# Substitution by substitution: a nanobody against a GIY-YIG protein

The target is a GIY-YIG domain-containing protein from Sphingomonadales.

Target sequence: MEKGGHVYILANRRQGALYVGVTSDLMRRMSEHRQGLTPGFTLEHGIHRLVWLEQFGEILPAIAWEKLLKKWHRDWKIRLIEEANPDWHDLAVSILGFAPMNAAYPASAGDGPRPSPG

Starting nanobody, numbered sequentially along the chain: EVQLVESGGGLVQPGGSLRLSCAASGFTLFFYTMYWVRQAPGKGLEWVSEISLGIGTTKYPQSVRGRFTISRDNAKNTLYLQMNSLRPEDTAVYYCAKRSQFALGLDPLEAIDVRGQGTLVTVSS

The predicted pose of the binder on its target:
Amino acid sequence: MEKGGHVYILANRRQGALYVGVTSDLMRRMSEHRQGLTPGFTLEHGIHRLVWLEQFGEILPAIAWEKLLKKWHRDWKIRLIEEANPDWHDLAVSILGFAPMNAAYPASAGDGPRPSPG
Amino acid sequence: EVQLVESGGGLVQPGGSLRLSCAASGFTLFFYTMYWVRQAPGKGLEWVSEISLGIGTTKYPQSVRGRFTISRDNAKNTLYLQMNSLRPEDTAVYYCAKRSQFALGLDPLEAIDVRGQGTLVTVSS
């Protein structure tokens, strides 16, 4: 019997605004985020790109881990993302098989050189 | 570039103990779920321990629970397996293994993307 969950991080762009979530149904949850069906912070800031995920065998440990991850300093969340996904690819496309997001969010201008300071 | 190097195997008598080490390079252990797996002669791989990313929650199959302990030292980027009360059926090549960051399945053996060359543990009189 599989009662697992996923902890995930969404971003609006490379090193942009981050959202940490947990779900027992990753496919449905990503669909909801990408369609703008999740009211709140992610919708208000256009945060839809899945940049990190981890599967847990049980939902309660996943929820506990998500709460701890939410409290991490931003620099540690960026390190976590870049450890396995240094180019901030949309994992919903590459791992979960969703279609790429359209240009409703400014296109992947961050595929190029690093952002300028300042 | 990603490498795992196991050590600490050897010959030990039944009831004895060994501590295996796994030096990791090319990635940071803290950010990944890690496993120990083993392969007895003529058999397939068997999962024997897991330590989760971050806080380090551990899991074991019944065959080793209470006898084996997985741990890690993040400062040394090294994974350990303490094996106590060893039995002849624990004879195997032991591998440390890295979970693929984005694996979707729950089976540890299907989630491994990198493992080391292994270290032999022989439990015999």

Every structure and binding effect described here is a computational prediction, not a measurement.

## 1. Gly105 to Ala

Does changing the binder's Gly105 to Ala help, hurt or make no difference?

Result: It helps predicted binding. In CDR3, Gly105 makes a backbone hydrogen bond to target Gln55, whereas alanine only grazes that residue. The contacts do not explain the gain, though alanine may stiffen the loop. This mutant becomes the current lead.

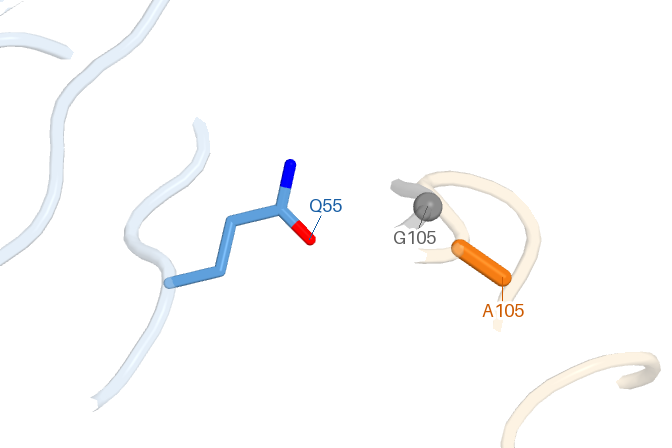
Gly105 to Ala beside target Gln55, with the old residue gray, the new one orange and the target blue. Dashes in these pictures mark polar contacts in a single prediction; the text follows the consensus of the predictions, so the two can differ.

## 2. Phe31 to Asn, Gly54 to Arg, Ala103 to Asp

Does this triple mutant lose or gain affinity relative to the current lead?

Result: It loses a great deal of predicted affinity. Phe31 in CDR1 normally rests against target Trp72, Trp76, Arg79, Leu80 and Glu83, while binder Gly54 and Ala103 make only glancing contact. The mutant cannot be placed reliably on the target. Losing the aromatic ring is a plausible cause, but either new charge could contribute.

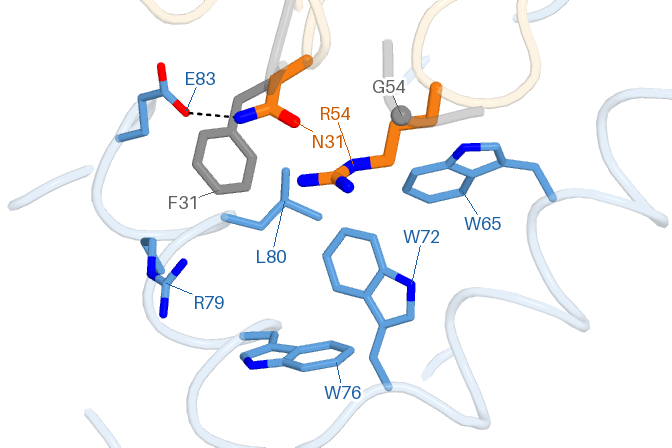
Phe31 to Asn and Gly54 to Arg, with target Trp65, Trp72, Trp76, Arg79, Leu80 and Glu83.

## 3. Leu106 to Tyr

What does Leu106 to Tyr do to complex formation?

Result: It is predicted to leave complex formation essentially unaffected. This CDR3 position keeps target Gln55 and trades Glu2 for Met1 and Gly4, while binder Ala105 gains a backbone hydrogen bond to Gln55. The exchange seems to balance out, and the lead keeps leucine.

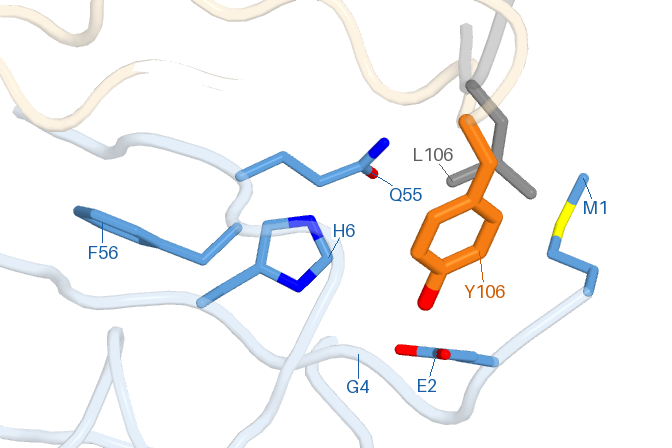
Leu106 to Tyr near target Met1, Glu2, Gly4 and Gln55.

## 4. Ala103 to Ser, Leu106 to Trp

True or false: these two CDR3 substitutions weaken the binder?

Result: False, it is predicted to bind more strongly. Trp106 gives up target Glu2 but spreads across Gly4, His6, Gln55 and Gly57, and glycines leave room for a flat ring to approach the backbone. Ser103, like alanine, only brushes target Gln55. Binder Ala105 gains a backbone hydrogen bond to Gln55, while Arg99 loses its salt bridge to target Glu54. Tryptophan looks the likelier contributor, but it is not tested alone. Both substitutions carry forward.

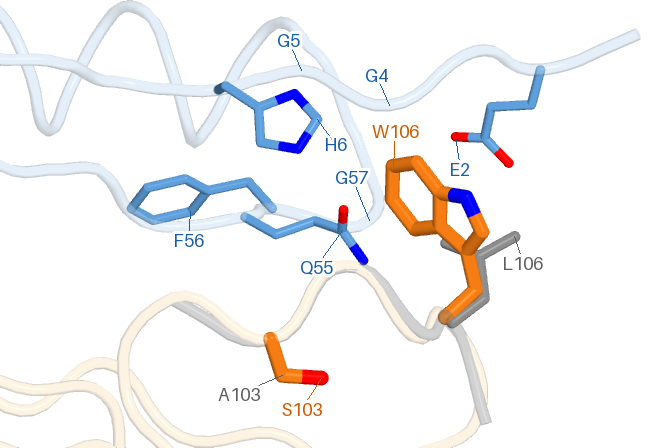
Leu106 to Trp and Ala103 to Ser, with target Gly4, His6, Gln55 and Gly57.

## 5. Thr28 to Tyr, Leu104 to Tyr

Would the nanobody bind better or worse with these two tyrosines?

Result: Far worse, according to the prediction. In the lead, Thr28 hydrogen-bonds through its backbone to target Glu83, and Leu104 does the same to target Gln55 while leaning on Ile95. The mutant has no trustworthy modelled arrangement. Either larger ring might crowd its site, and neither is kept.

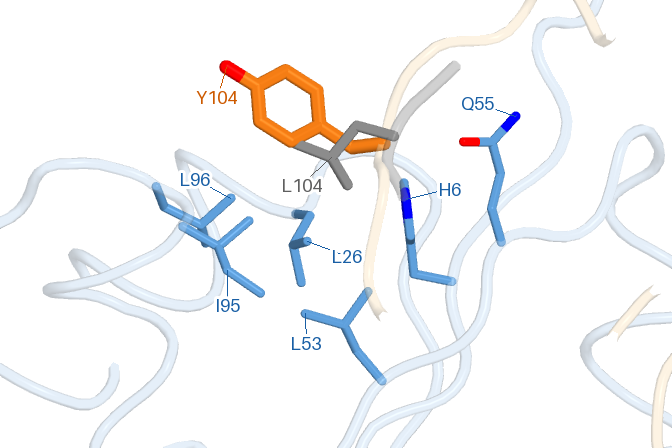
Leu104 to Tyr among target His6, Leu53, Gln55, Ile95 and Leu96.

## 6. Phe102 to Val, Trp106 to Leu

How does this CDR3 pair rate: helpful, harmful or neutral?

Result: Harmful to predicted binding. Phe102 nestles among target Trp52, Leu53, Ala84, Asn85, Leu91 and Ile95, of which valine reaches only Ile95. Leu106 retains just target Gln55, and binder Leu104 and Ala105 lose their backbone hydrogen bonds to it. The smaller side chains probably cover too little surface, even though Arg99 regains its salt bridge. The lead stands.

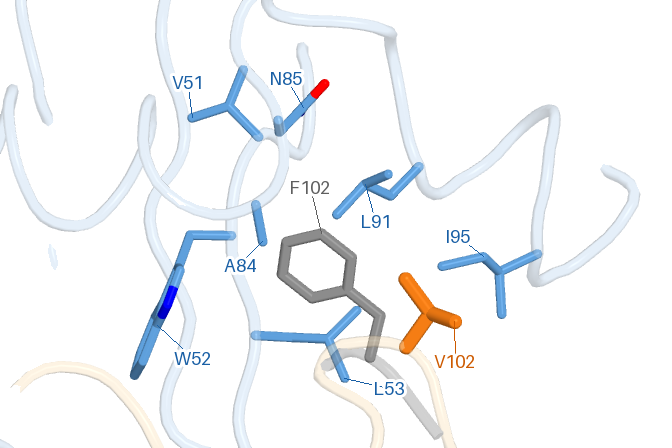
Phe102 to Val, with target Trp52, Leu53, Ala84, Asn85, Leu91 and Ile95.

## 7. Ile55 to Val

Does the Ile55 to Val mutant gain or lose affinity?

Result: Neither gain nor loss is predicted. Both side chains sit against target Leu68, so the extra carbon at this CDR2 position appears dispensable. The lead is unchanged.

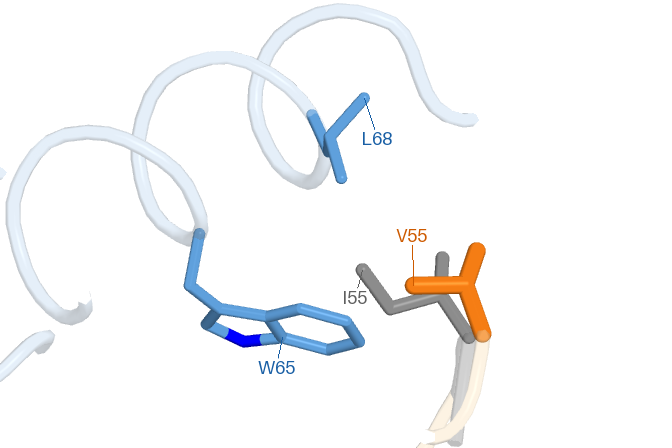
Ile55 to Val beside target Trp65 and Leu68.

## 8. Leu53 to Phe

How does changing the binder's Leu53 to Phe affect complex formation?

Result: Complex formation is predicted to be disfavored. This CDR2 leucine lies against target Trp52, Glu54 and Trp65, with a backbone hydrogen bond to Trp65. Phenylalanine adds target Phe56, and binder Arg99 recovers its salt bridge, but the hydrogen bond disappears. The ring may fit less comfortably despite touching more, so leucine stays.

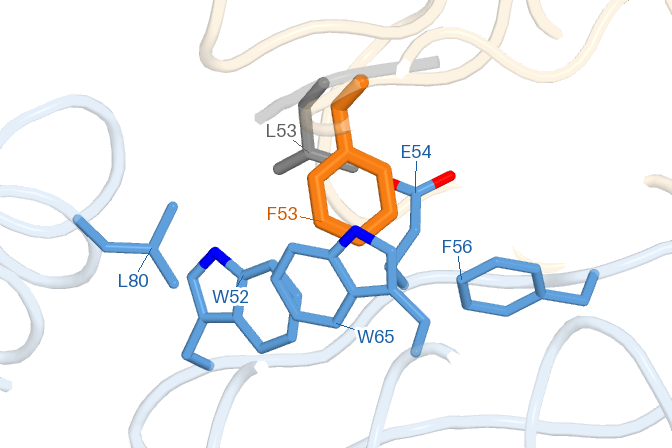
Binder Leu53 to Phe among target Trp52, Glu54, Phe56 and Trp65.

## 9. Thr57 to Ala

True or false: Thr57 to Ala makes a weaker binder?

Result: False; its predicted binding barely shifts. Neither residue at this CDR2 position holds a lasting contact with the target, and the lead remains as it is.

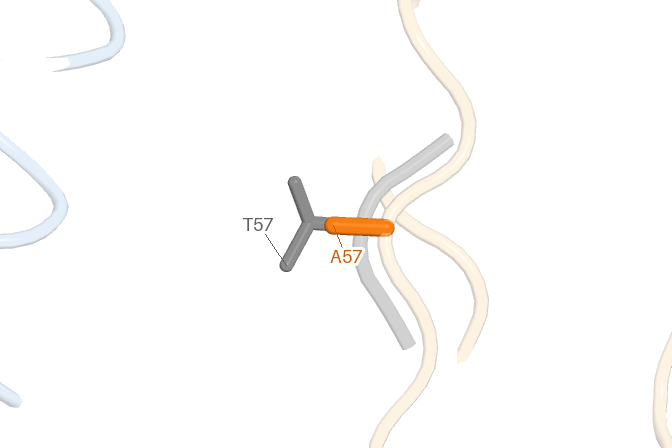
Thr57 to Ala, with no target residue near enough to draw.

## 10. Thr28 to Lys, Arg99 to His

Would binding be better or worse after these two substitutions?

Result: Much worse, as computed. Lys28 in CDR1 loses threonine's backbone hydrogen bond to target Glu83 and scarcely meets it, despite their opposite charges. His99 in CDR3 skims target Glu54, much as arginine does. Binder Leu104 picks up target Leu96 but loses its backbone bond to Gln55. The lost bonds may explain the drop, though neither substitution can be singled out. Both are discarded.

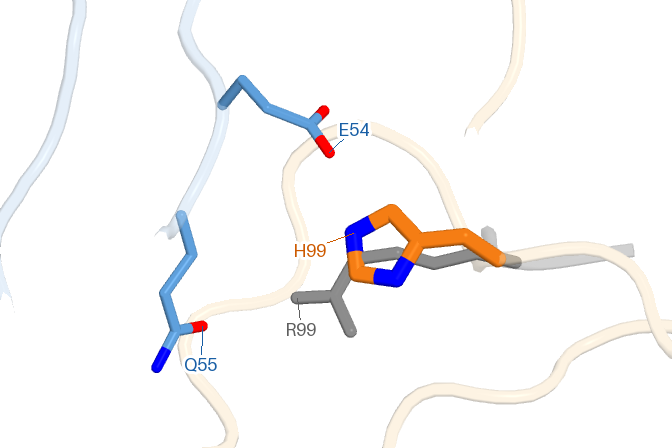
Arg99 to His beside target Glu54 and Gln55.

## 11. Gln101 to Pro, Ala105 to Ser, Trp106 to Tyr

Do these three CDR3 substitutions help, hurt or come out neutral?

Result: Neutral for predicted binding. Pro101 still touches target Ala84 but lacks glutamine's hydrogen bond to the backbone of target Leu53. Ser105 preserves the backbone bond to target Gln55, and Tyr106 keeps tryptophan's partners except target His6. Binder Arg99 regains its salt bridge, perhaps offsetting the losses. None carries forward.

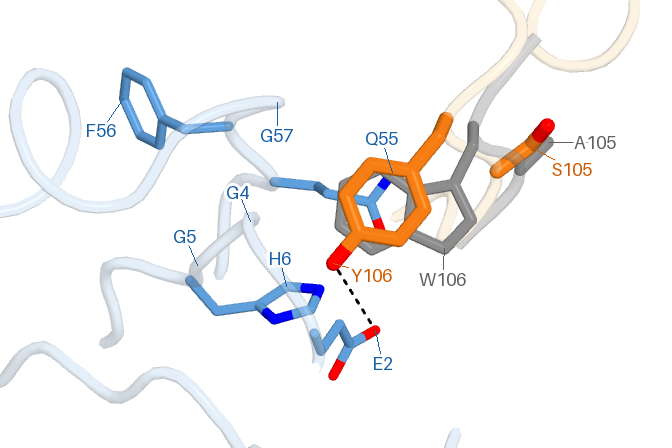
Trp106 to Tyr and Ala105 to Ser, with target Gly4, His6, Gln55 and Gly57.

## 12. Ile55 to Val, Thr57 to Ala, Ser100 to Arg

Is affinity lost or gained with this combination?

Result: It gains predicted affinity. Val55 stays on target Leu68, binder positions 57 and 100 have no stable target contact before or after, and Gln101 loses its hydrogen bond to target Leu53. The first two substitutions are neutral individually, which points to Arg100 in CDR3 or to a combined effect. The contacts offer no explanation. All three enter the current lead.

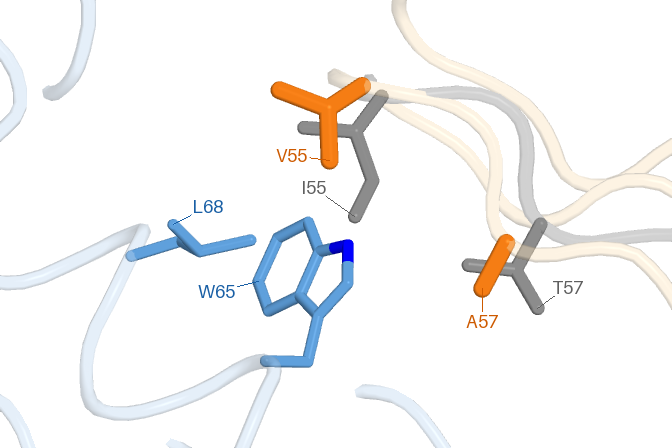
Ile55 to Val and Thr57 to Ala, with target Trp65 and Leu68.

## 13. Leu53 to Met, Phe102 to Glu

What happens to complex formation with these two binder substitutions?

Result: It is predicted to be strongly disfavored. In the lead, both residues press on target Trp52 and nearby nonpolar side chains, but no dependable complex emerges for the mutant. Burying glutamate's charge near target Leu91 and Ile95 is probably costly, although methionine may share the blame. The lead holds.

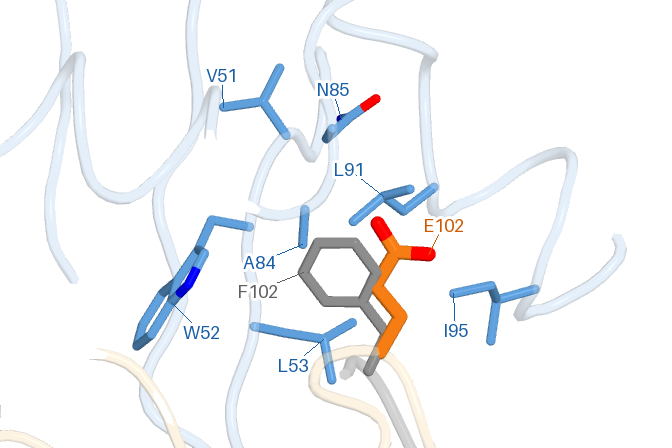
Phe102 to Glu among target Trp52, Leu53, Ala84, Leu91 and Ile95.

## 14. Ser52 to Thr, Arg99 to Glu

True or false: this pair weakens binding?

Result: False; modelled binding hardly moves. Thr52 in CDR2 reaches target Phe56, where serine has no steady contact, and binder Leu104 gains target Leu96. Glu99 replaces arginine's faint contacts with a negative charge near target Glu54. Added packing may cancel the repulsion, or both may matter little. Neither substitution is adopted.

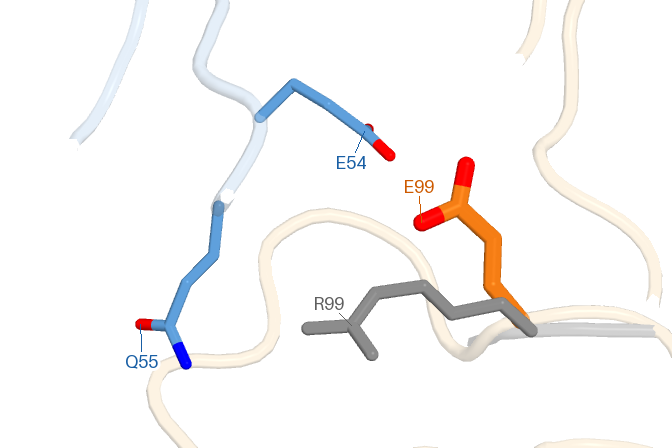
Arg99 to Glu beside target Glu54 and Gln55.

## 15. Val55 to Thr

Would the nanobody bind better or worse after Val55 to Thr?

Result: Neither, it is expected to be similar. The side chain's contact moves from target Leu68 to Trp65, suggesting that this site accepts a polar group of similar size. The lead keeps valine.

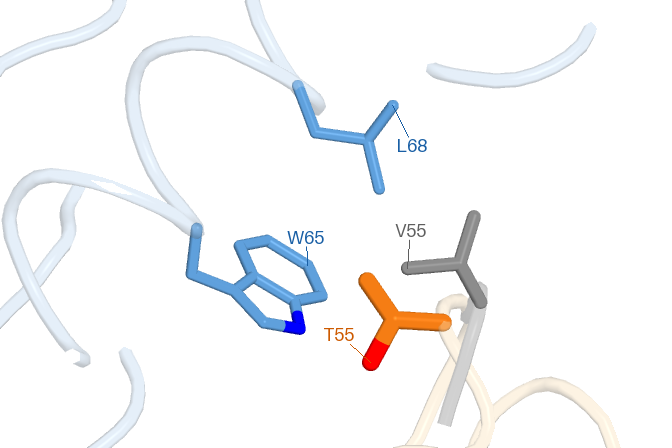
Val55 to Thr near target Trp65 and Leu68.

## 16. Leu29 to Phe

Is Leu29 to Phe helpful, harmful or neutral?

Result: Helpful, the prediction says. Neither side chain steadily touches the target, so this CDR1 substitution may act by repacking the nanobody's own loops. In CDR2, binder Ala57 now meets target Pro61, and binder Leu53 gains target Phe56 while losing its backbone bond to Trp65. That bond therefore seems inessential. Phe29 joins the current lead.

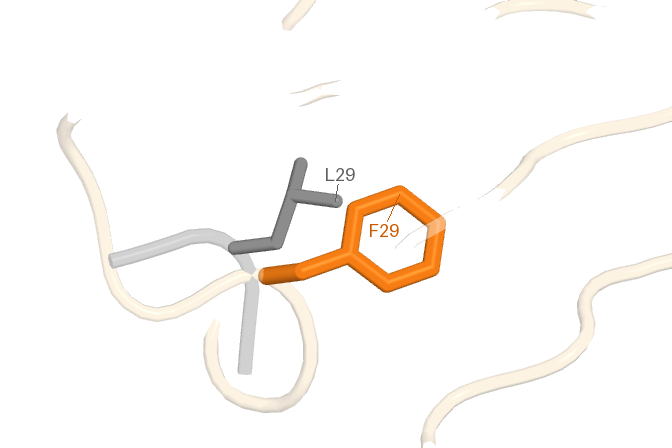
Leu29 to Phe, with no target residue close enough to show.

## 17. Phe30 to Met, Gln101 to Pro

Does this double mutant lose or gain affinity against the current lead?

Result: A gain is predicted. Met30 in CDR1 takes over phenylalanine's contact with target Trp72, Pro101 keeps glutamine's with target Ala84, and binder Thr33 loses a hydrogen bond to target Glu54. These contacts leave the gain unexplained. Proline might steady CDR3, but it also appears in the neutral mutant 11, and neither substitution is tested alone. Both are kept.

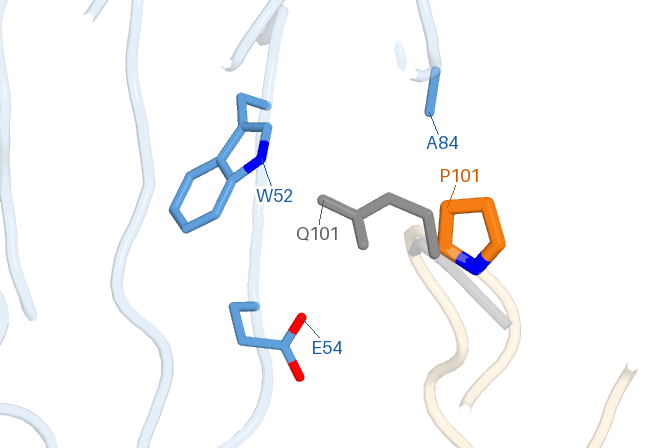
Gln101 to Pro, with target Trp52, Glu54 and Ala84.

## What this target wants

Mutant 17 is the best design overall, with a confidently modelled interface and far better predicted binding than the start. It carries Leu29 to Phe, Phe30 to Met, Ile55 to Val, Thr57 to Ala, Ser100 to Arg, Gln101 to Pro, Ala103 to Ser, Gly105 to Ala and Leu106 to Trp.

Final sequence: EVQLVESGGGLVQPGGSLRLSCAASGFTFMFYTMYWVRQAPGKGLEWVSEISLGVGATKYPQSVRGRFTISRDNAKNTLYLQMNSLRPEDTAVYYCAKRRPFSLAWDPLEAIDVRGQGTLVTVSS

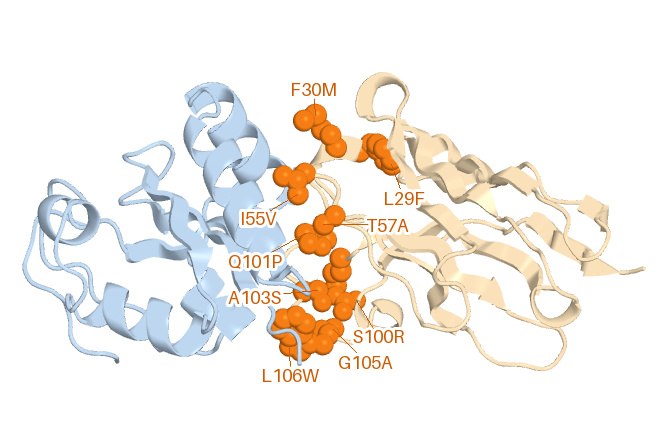
The final complex, with the target pale blue, the binder pale orange and side chains that differ from the start as orange spheres.

The predictions favor nonpolar packing from all three binder loops. Phe31 covers target Trp72, Trp76 and Leu80, binder Leu53 fits against target Trp52 and Trp65, and Phe102 occupies the patch around target Trp52, Leu53 and Leu91. A broad tryptophan at binder position 106 appears to suit target Gly4, His6 and Gln55. Backbone hydrogen bonds link Thr28 to target Glu83, and Leu104 and Ala105 to target Gln55.

Binder position 55 accepts isoleucine, valine or threonine, and the Arg99 salt bridge comes and goes without tracking predicted affinity. Modest or indirect changes, such as alanine at binder position 105 and phenylalanine at 29, are also favored.

The predictions argue against phenylalanine at binder position 53. Less certainly, because these substitutions come in groups, they also disfavor small or polar replacements for Phe31 and Phe102, larger residues at Thr28, and tyrosine at Leu104.